# Mutating a minibinder against an actinomycete transcriptional regulator

The target is a transcriptional regulator from Actinomycetes, or possibly one domain of it. Its binding site is mostly helical, with a few loop residues, and mixes hydrophobic side chains with charges of both signs.

Target sequence: MATDGFDPVIHPPPVLRICAFLEPVREEDFVALRDLLGTSDSTLNHQLETLAAAHYIDQWRFKRMGRNTVRIALSASGRRAFRAHLAALERLVEATPEQRSRNA

Starting minibinder, 81 residues: SEEVDLENMTFDELIEYGEKLAKKMDEAGKELRRYLKYIRKRMKKARKKKGGKKTKEEEIEEILYQLRRVLEIFGLLFKVQ

The two are predicted to dock like this:
């Protein structure tokens, strides 16, 4: 049961928090996400490459007002994987209090 | 963090582990505070929006949903007890 929904691609804390900010929105600006994380373009791109390799994000590049704009969203599979991962974390947290009843 | 074998660590290893935990909590907390500032600005703009009242209400409800969801997720990620 330890493997039900747990996702090692998503679990590293920086990636986990990227997913947390993306999950409740349809899409987000790369710059806004970078600023929320307080990180650099290169660091954020590296973390997004991890998600892209797993097919967990979609990215769109276009020009707006002469500027390159990048928008990012969790893909359908990324949303499912993240929600399954959160459910797995919830079970782990709940099992810790329940484990007390076995050992007491 | 609670599954780490603390009993087999030296004092220096325990101190280093504690510093890593503190740093992770600080980083997540800073991100959440930036998010709260960001979402407050979005709510302020949504409340000033001039247009159909239904569109304004929908935008406000989206922002509330997003805030509640981020807080739920971060609450899960922080293991306090």
């Amino acid at each position: 049961m330890a493997t039900d929904g747990f996702d090692p691609v998503i679990h590293p804390p920086p990636v986990l928090r990227i997913c947390a900010f993306l999950e409740p929105v349809r899409e987000e600006d790369f710059v806004a996400l970078r600023d929320l994380l307080g990180t650099s373009d290169s660091t954020l791109n590296h973390q997004l490459e991890t998600l892209a390799a797993a097919h967990y994000i979609d990215q769109w590049r276009f020009k707006r007002m002469g500027r390159n704009t990048v928008r990012i969203a969790l893909s359908a599979s990324g949303r499912r994987a993240f929600r399954a991962h959160l459910a797995a974390l919830e079970r782990l947290v709940e099992a810790t209090p329940e484990q007390r009843s076995r050992n007491a | 963090s609670e599954e780490v074998d603390l009993e087999n660590m030296t004092f220096d290893e325990l101190i280093e582990y504690g510093e890593k935990l503190a740093k992770k909590m600080d980083e997540a907390g800073k991100e959440l505070r930036r998010y709260l500032k960001y979402i407050r600005k979005r709510m302020k703009k949504a409340r000033k929006k001039k247009g159909g009242k239904k569109t304004k209400e929908e935008e406000i409800e989206e922002i509330l949903y997003q805030l509640r969801r981020v807080l739920e997720i971060f609450g899960l990620l922080f293991k306090v007890q």

Every structure and every effect on binding described here is a computed estimate, not a measurement.

The binder meets the site with two helices. Its helix 2 lies against target Arg17, Phe21 and the stretch from Asp35 to Leu37, while its helix 3 runs from target Pro24 and Val25 across to Leu86, Leu89 and Glu90. Each mutant is built from, and compared with, the parent sequence, meaning the best design at that point.

## V70Y

Due to V70Y, the predicted interaction is severely undermined. In the parent sequence, Val70 on helix 3 rests against target Phe21. With tyrosine there, the binder cannot be placed on the target with confidence. A plausible reading is that a space suited to valine cannot hold a large aromatic ring. Valine stays.

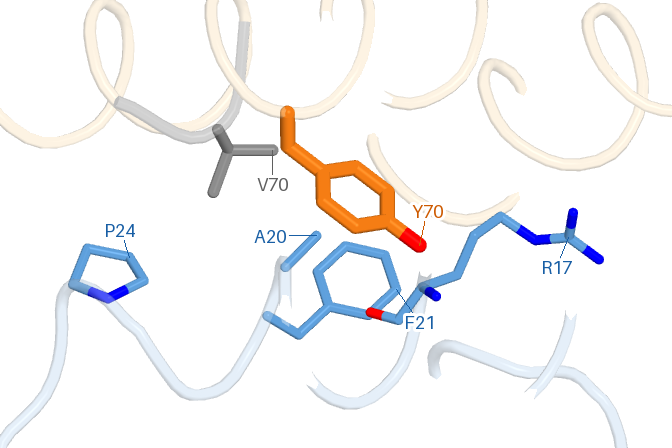
V70Y overlaid on the parent's pose, with the old side chain gray, the new one orange, and target Arg17, Ala20, Phe21 and Pro24 blue. Throughout, dashed lines are the polar contacts of just the one model drawn; a bond that most other predictions lack is treated as absent in the text.

## E31W/Y38W/Q66V

Relative to the parent sequence, E31W/Y38W/Q66V is predicted to strongly disfavor complex formation. On helix 2, binder Glu31 forms a salt bridge with target Arg17 and touches target Phe21 and Leu37, whereas tryptophan only leans on the arginine. Binder Trp38 still meets target Leu36 but loses the tyrosine's hydrogen bond to target Glu28. On helix 3, Val66 keeps glutamine's contacts with target Pro24 and Val25.

Packing also thins elsewhere around target Arg17 and Leu36. The lost polar contacts may contribute, though this mutant cannot apportion the blame, and it is dropped.

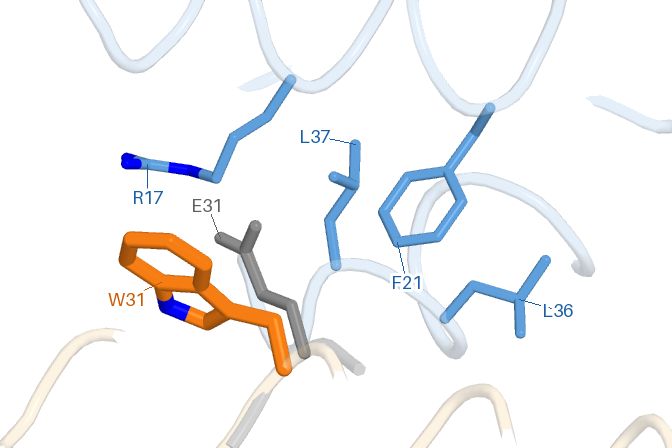
E31W in the triple mutant, beside target Arg17, Phe21, Leu36 and Leu37.

## E31W

The modelled outcome of E31W alone is a loss of target engagement, though a smaller one than in the triple mutant. Binder Trp31 touches target Arg17 and Leu37 but gives up the salt bridge and the contact with target Phe21. Its bulk may also disturb its neighbors: binder Ala28 loses touch with target Arg17, and binder Arg34 loses hydrogen bonds to the backbone of target Asp35 and Leu36. The parent sequence stands.

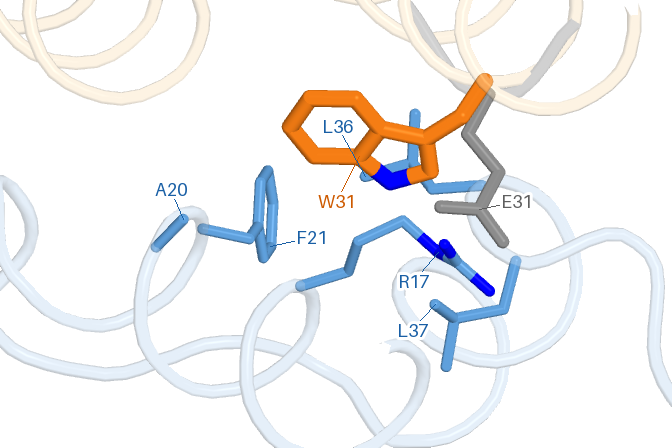
E31W beside target Arg17, Ala20, Phe21, Leu36 and Leu37.

## A28E

The A28E substitution enhances predicted affinity for the target. Binder Ala28, on helix 2, offers target Arg17 only a small nonpolar contact. Glutamate keeps the packing and adds a salt bridge, so the arginine now pairs with two acids about a helical turn apart. That added pairing probably explains the gain, and A28E enters the parent sequence.

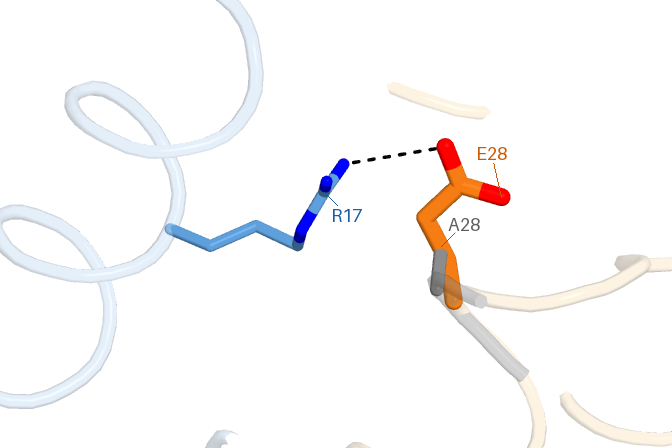
A28E next to target Arg17.

## E31K

Bearing E31K, the binder is expected to bind much less strongly. Lysine still touches target Arg17 and Leu37, but it replaces the salt bridge with a positive charge close to the arginine. Contact with target Phe21 disappears, as does the packing of binder Glu28 against target Arg17. Repulsion is a likely reason for so large a loss, and the mutant is discarded.

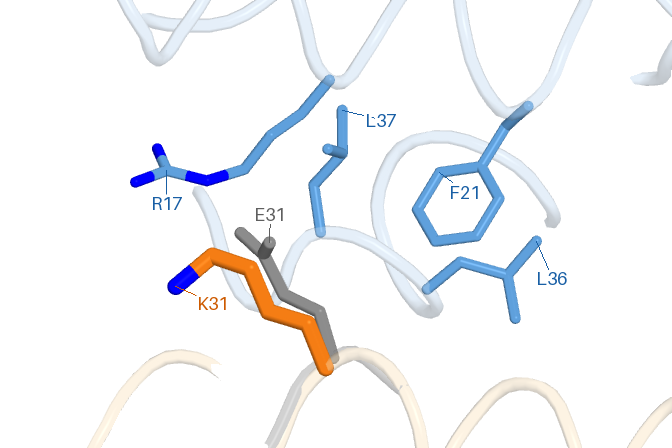
E31K with target Arg17, Phe21, Leu36 and Leu37.

## Q66N/L76V/V80I

Due to Q66N/L76V/V80I, all on helix 3, the computed interaction is greatly weakened. The shorter Asn66 keeps target Pro24 but no longer reaches Val25. Binder Leu76 spans target Leu86, Leu89 and Glu90, whereas valine meets only the glutamate. Binder Ile80 settles against target Leu89 and Val93, which valine merely grazes. That addition apparently cannot offset the shortened side chains, and none of the three mutations is kept.

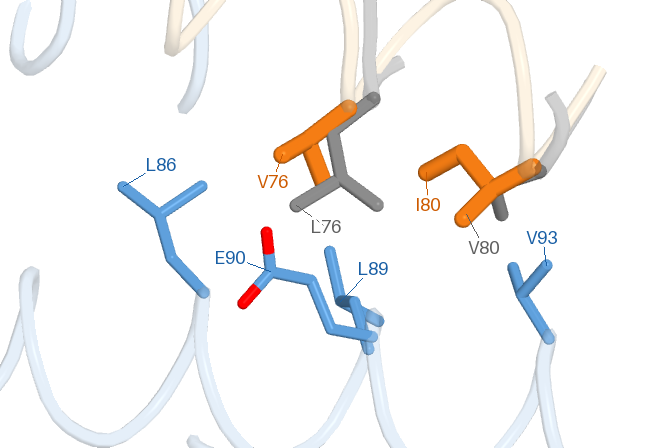
L76V and V80I facing target Leu86, Leu89, Glu90 and Val93.

## E31Q

Compared with the parent sequence, E31Q seems to disfavor complex formation in the model. Glutamine preserves the packing against target Arg17, Phe21 and Leu37, and it hydrogen-bonds to the arginine and to the leucine's backbone. For a side chain of this size, those neutral bonds apparently do not repay the lost salt bridge. The mutation is not carried forward.

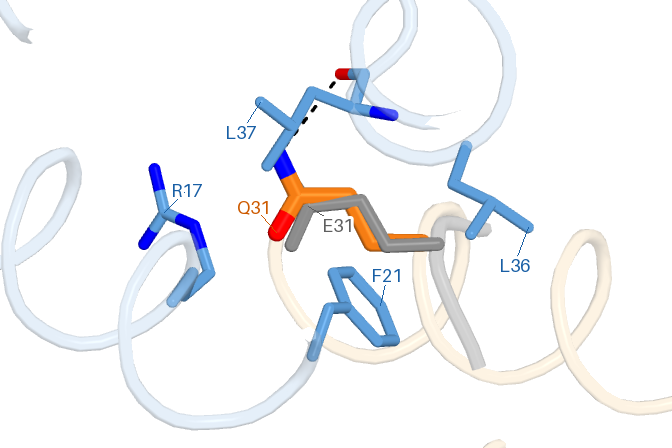
E31Q among target Arg17, Phe21, Leu36 and Leu37.

## E59V

The predicted outcome of E59V for target engagement is an improvement. Neither glutamate nor valine at this helix 3 position makes a lasting contact with the target, so the contacts do not explain the result. An effect on the binder's own packing or overall charge is possible. E59V joins A28E in the parent sequence.

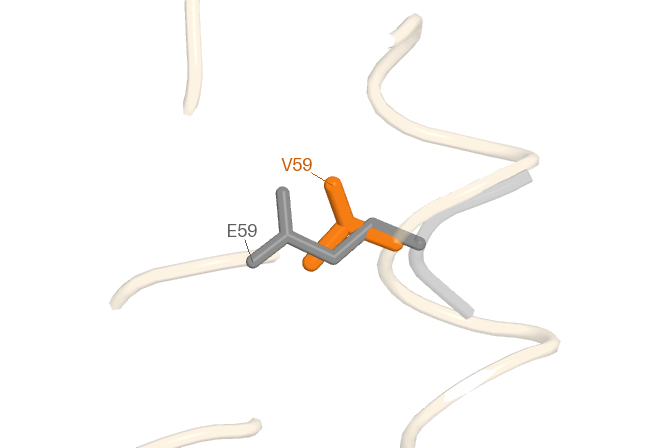
E59V, with no target residue near enough to be drawn.

## I15L/E28L/E31D

The I15L/E28L/E31D combination sharply reduces predicted affinity. Binder position 15, on helix 1, has no consistent target contact in either form. Binder Leu28 loses both the packing and the salt bridge with target Arg17, while binder Asp31 retains its own bridge but falls short of target Leu37.

Binder Arg34 also loses its bond to target Asp35, and binder Tyr65 leaves target Pro24, although binder Ile73 gains target Glu23. Given the benefit of A28E, removing that acid is a reasonable suspect, but it is not isolated here. The mutant is set aside.

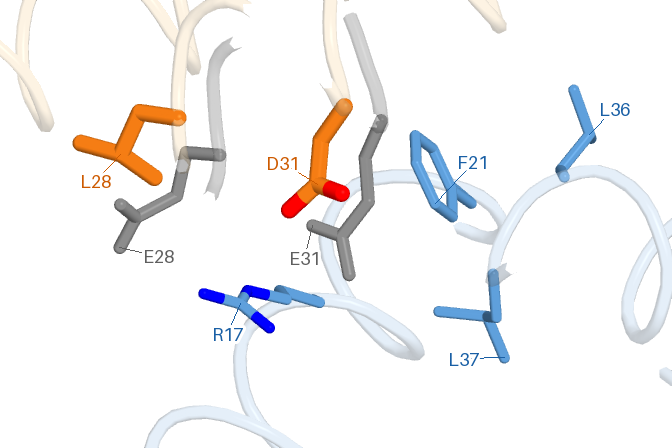
E31D and E28L with target Arg17, Phe21, Leu36 and Leu37.

## E27R/Y65Q/L76E

Carrying E27R/Y65Q/L76E, the binder is predicted to bind less strongly. Position 27 on helix 2 holds no stable target contact before or after, and Gln65 on helix 3 gives up the tyrosine's packing against target Pro24. Binder Glu76 abandons target Leu86 and Leu89 and brings a negative charge near target Glu90. Lost packing and repulsion plausibly outweigh the new contacts that appear elsewhere along helix 3. The parent sequence is unchanged.

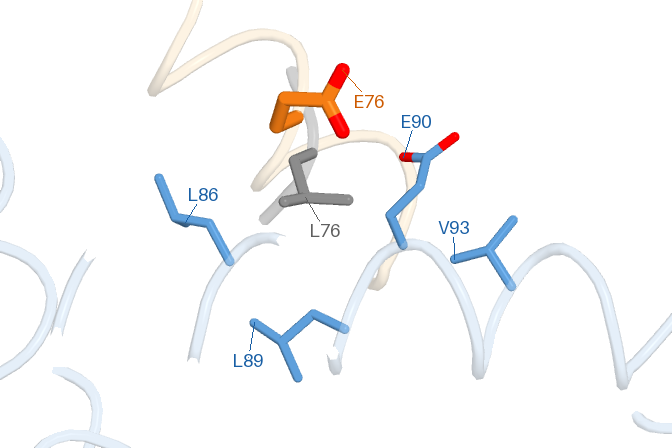
L76E opposite target Leu86, Leu89, Glu90 and Val93.

## Y35F

Due to Y35F, the modelled interaction is badly undermined. Binder Tyr35, on helix 2, lies against target Phe21 and Leu36. Phenylalanine lacks only the hydroxyl, yet the mutant yields no reliable binding arrangement. The hydroxyl therefore seems important, although the parent's contacts show no hydrogen bond from it to the target and leave the reason open. Tyrosine is retained.

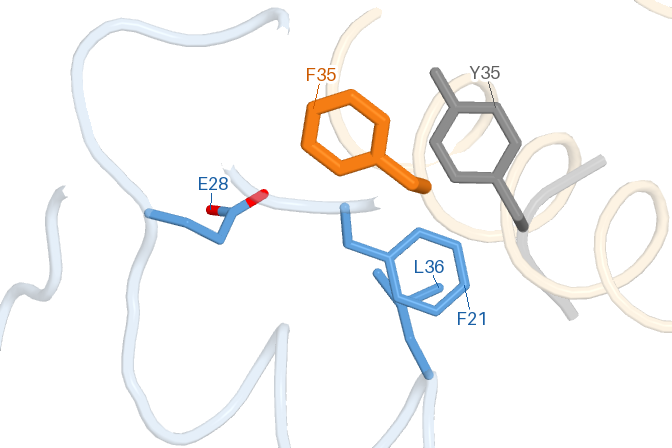
Y35F overlaid on the parent's pose, with target Phe21, Glu28 and Leu36.

## E31Y

Relative to the parent sequence, E31Y is expected to disfavor complex formation. Like tryptophan, tyrosine touches target Arg17 and Leu37 but loses the salt bridge and target Phe21. Binder Glu28 stops packing against the arginine, and binder Arg34 loses its bonds to the backbone of target Asp35 and Leu37. A large ring again seems a poor fit here, and the mutant is dropped.

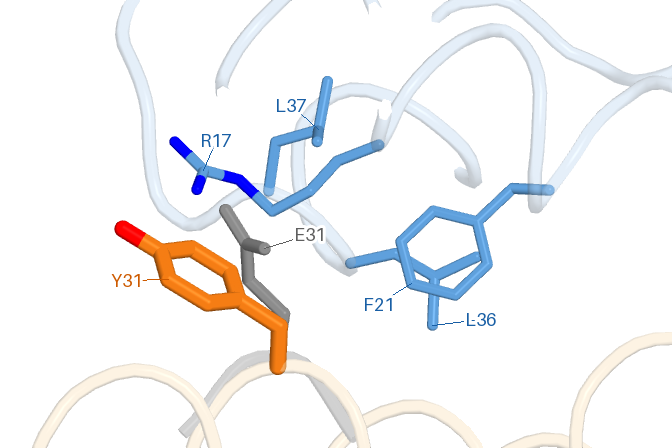
E31Y alongside target Arg17, Phe21, Leu36 and Leu37.

## S1G/R34V/R69E

The computed outcome of S1G/R34V/R69E is a large loss of engagement. The binder's first residue only brushes the target's C-terminal end in either form. Binder Val34 still touches target Leu36, but its side chain cannot donate arginine's hydrogen bonds to the target backbone. On helix 3, Glu69 turns a salt bridge with target Glu23 into a pairing of like charges, although it also removes a positive charge near target Arg83. Either arginine replacement could account for the loss, and no mutation is kept.

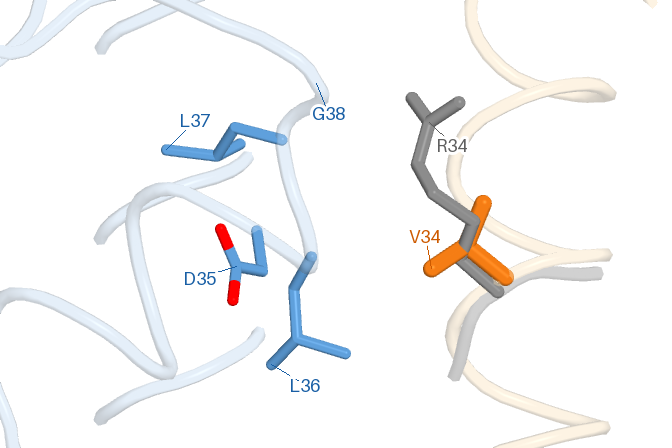
R34V beside target Asp35, Leu36, Leu37 and Gly38.

## E31S

The E31S substitution is roughly neutral with respect to predicted affinity. Serine gives up target Arg17 and Leu37, but it keeps target Phe21 and forms a hydrogen bond to the backbone of target Leu36. Binder Arg34 meanwhile loses its bonds to target Asp35 and Leu37.

The salt bridge from binder position 31 is thus replaceable, perhaps because serine adds a bond without crowding while binder Glu28 still pairs with target Arg17. With no clear gain, the parent sequence keeps glutamate.

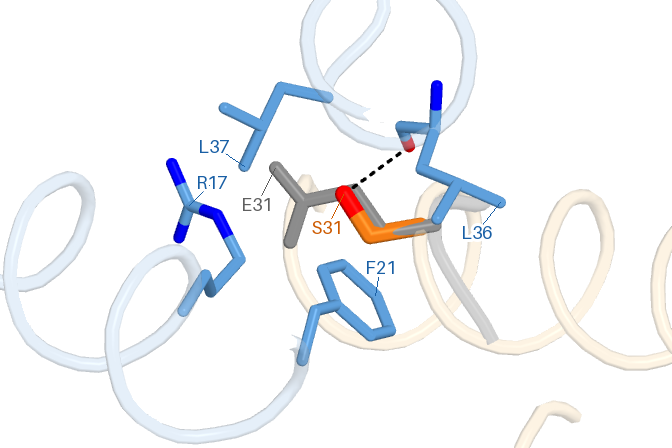
E31S with target Arg17, Phe21, Leu36 and Leu37.

## Y35T

With Y35T, the binder is predicted to bind far less strongly. Tyrosine's ring contacts target Phe21 and Leu36, and replacing it with threonine leaves the binder's placement uncertain. Threonine is short, branched and less suited to helices, but since phenylalanine also fares badly, the position appears to need the whole tyrosine side chain. The mutant is discarded.

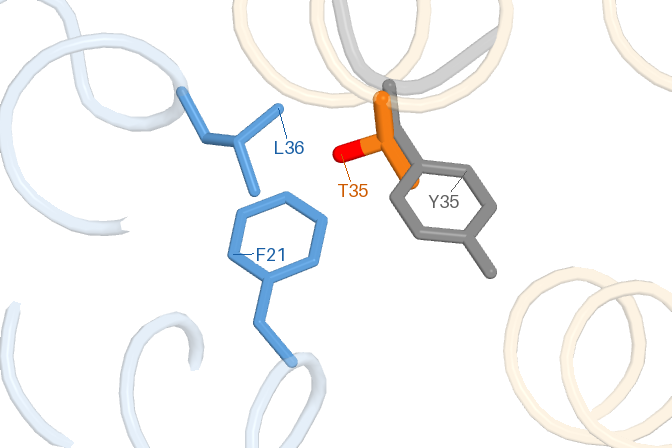
Y35T overlaid on the parent's pose, with target Phe21 and Leu36.

## E31S/G75A/F78L

Due to E31S/G75A/F78L, the predicted interaction is reinforced. Binder Ser31 again trades the salt bridge for a backbone bond to target Leu36, with the same cost to the hydrogen bonds of binder Arg34. This time that arginine gains contact with target Gly38, and binder Val70 regains target Phe21.

Neither Ala75 nor Leu78 on helix 3 steadily touches the target, and the former Phe78 only skims target Asn103. Since E31S alone is neutral, one or both probably contribute, perhaps together with serine. Alanine may steady the helix better than glycine does, but no mutant tests this separately. All three enter the parent sequence.

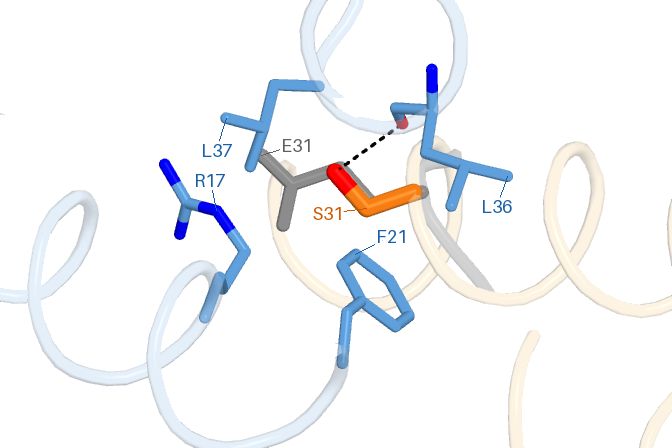
E31S in the triple mutant, near target Arg17, Phe21, Leu36 and Leu37.

## R34K/Q66E/V80L

Relative to the parent sequence, R34K/Q66E/V80L seems to leave modelled complex formation about the same. Binder Lys34 keeps target Leu36 and Gly38 but lacks the backbone hydrogen bond, and binder Glu66 preserves the contacts with target Pro24 and Val25. Binder Leu80 reaches target Val93 as well as Leu89, while binder Glu28 loses its packing against target Arg17. These changes may cancel or may each be minor, and they are not adopted.

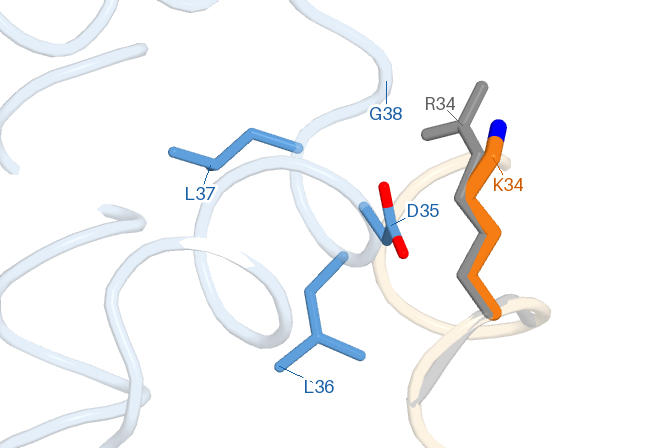
R34K near target Asp35, Leu36, Leu37 and Gly38.

## The resulting design

The best design carries A28E/E31S/E59V/G75A/F78L. It is predicted to bind far better than the starting minibinder, and its interface is modelled with confidence.

Final sequence: SEEVDLENMTFDELIEYGEKLAKKMDEEGKSLRRYLKYIRKRMKKARKKKGGKKTKEEVIEEILYQLRRVLEIFALLLKVQ

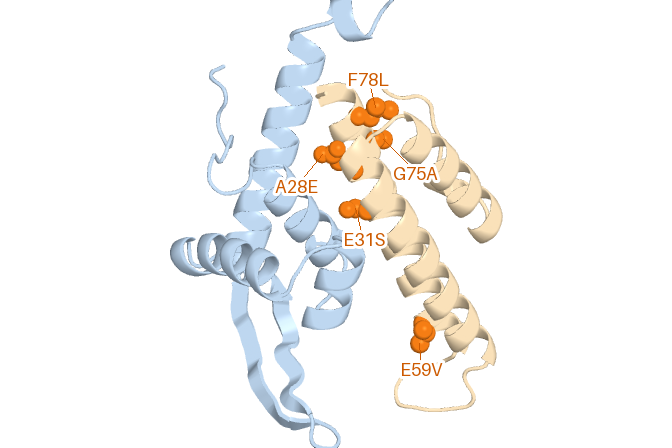
The final complex, with the target pale blue, the binder pale orange and the side chains that differ from the start as orange spheres.

## What this target wants from a binder

On binder helix 2, the predictions favor glutamate at position 28 to pair with target Arg17, and specifically tyrosine at 35, against target Phe21 and Leu36. Binder position 31 accepts glutamate or, with Glu28 present, a serine that bonds to the target backbone. Tryptophan, tyrosine, glutamine and especially lysine are disfavored there. The best design also keeps hydrogen bonds from binder Arg34 and Tyr38, although lysine at 34 is tolerated in one combination.

On binder helix 3, the predictions favor compact valine over tyrosine at 70. Evidence from combined mutations, which is less certain, supports arginine at 69 for target Glu23 and leucine at 76 for target Leu86 and Leu89. Binder Ile73, Phe74 and Leu77 supply further hydrophobic packing but remain untested. Away from the interface, the predictions prefer binder Val59, and Ala75 with Leu78 alongside Ser31.

The changes to avoid, on these predictions, are large rings at binder positions 31 and 70, trimming binder Tyr35 or probably Leu76, and placing like charges beside target Arg17 or, more tentatively, target Glu23 and Glu90.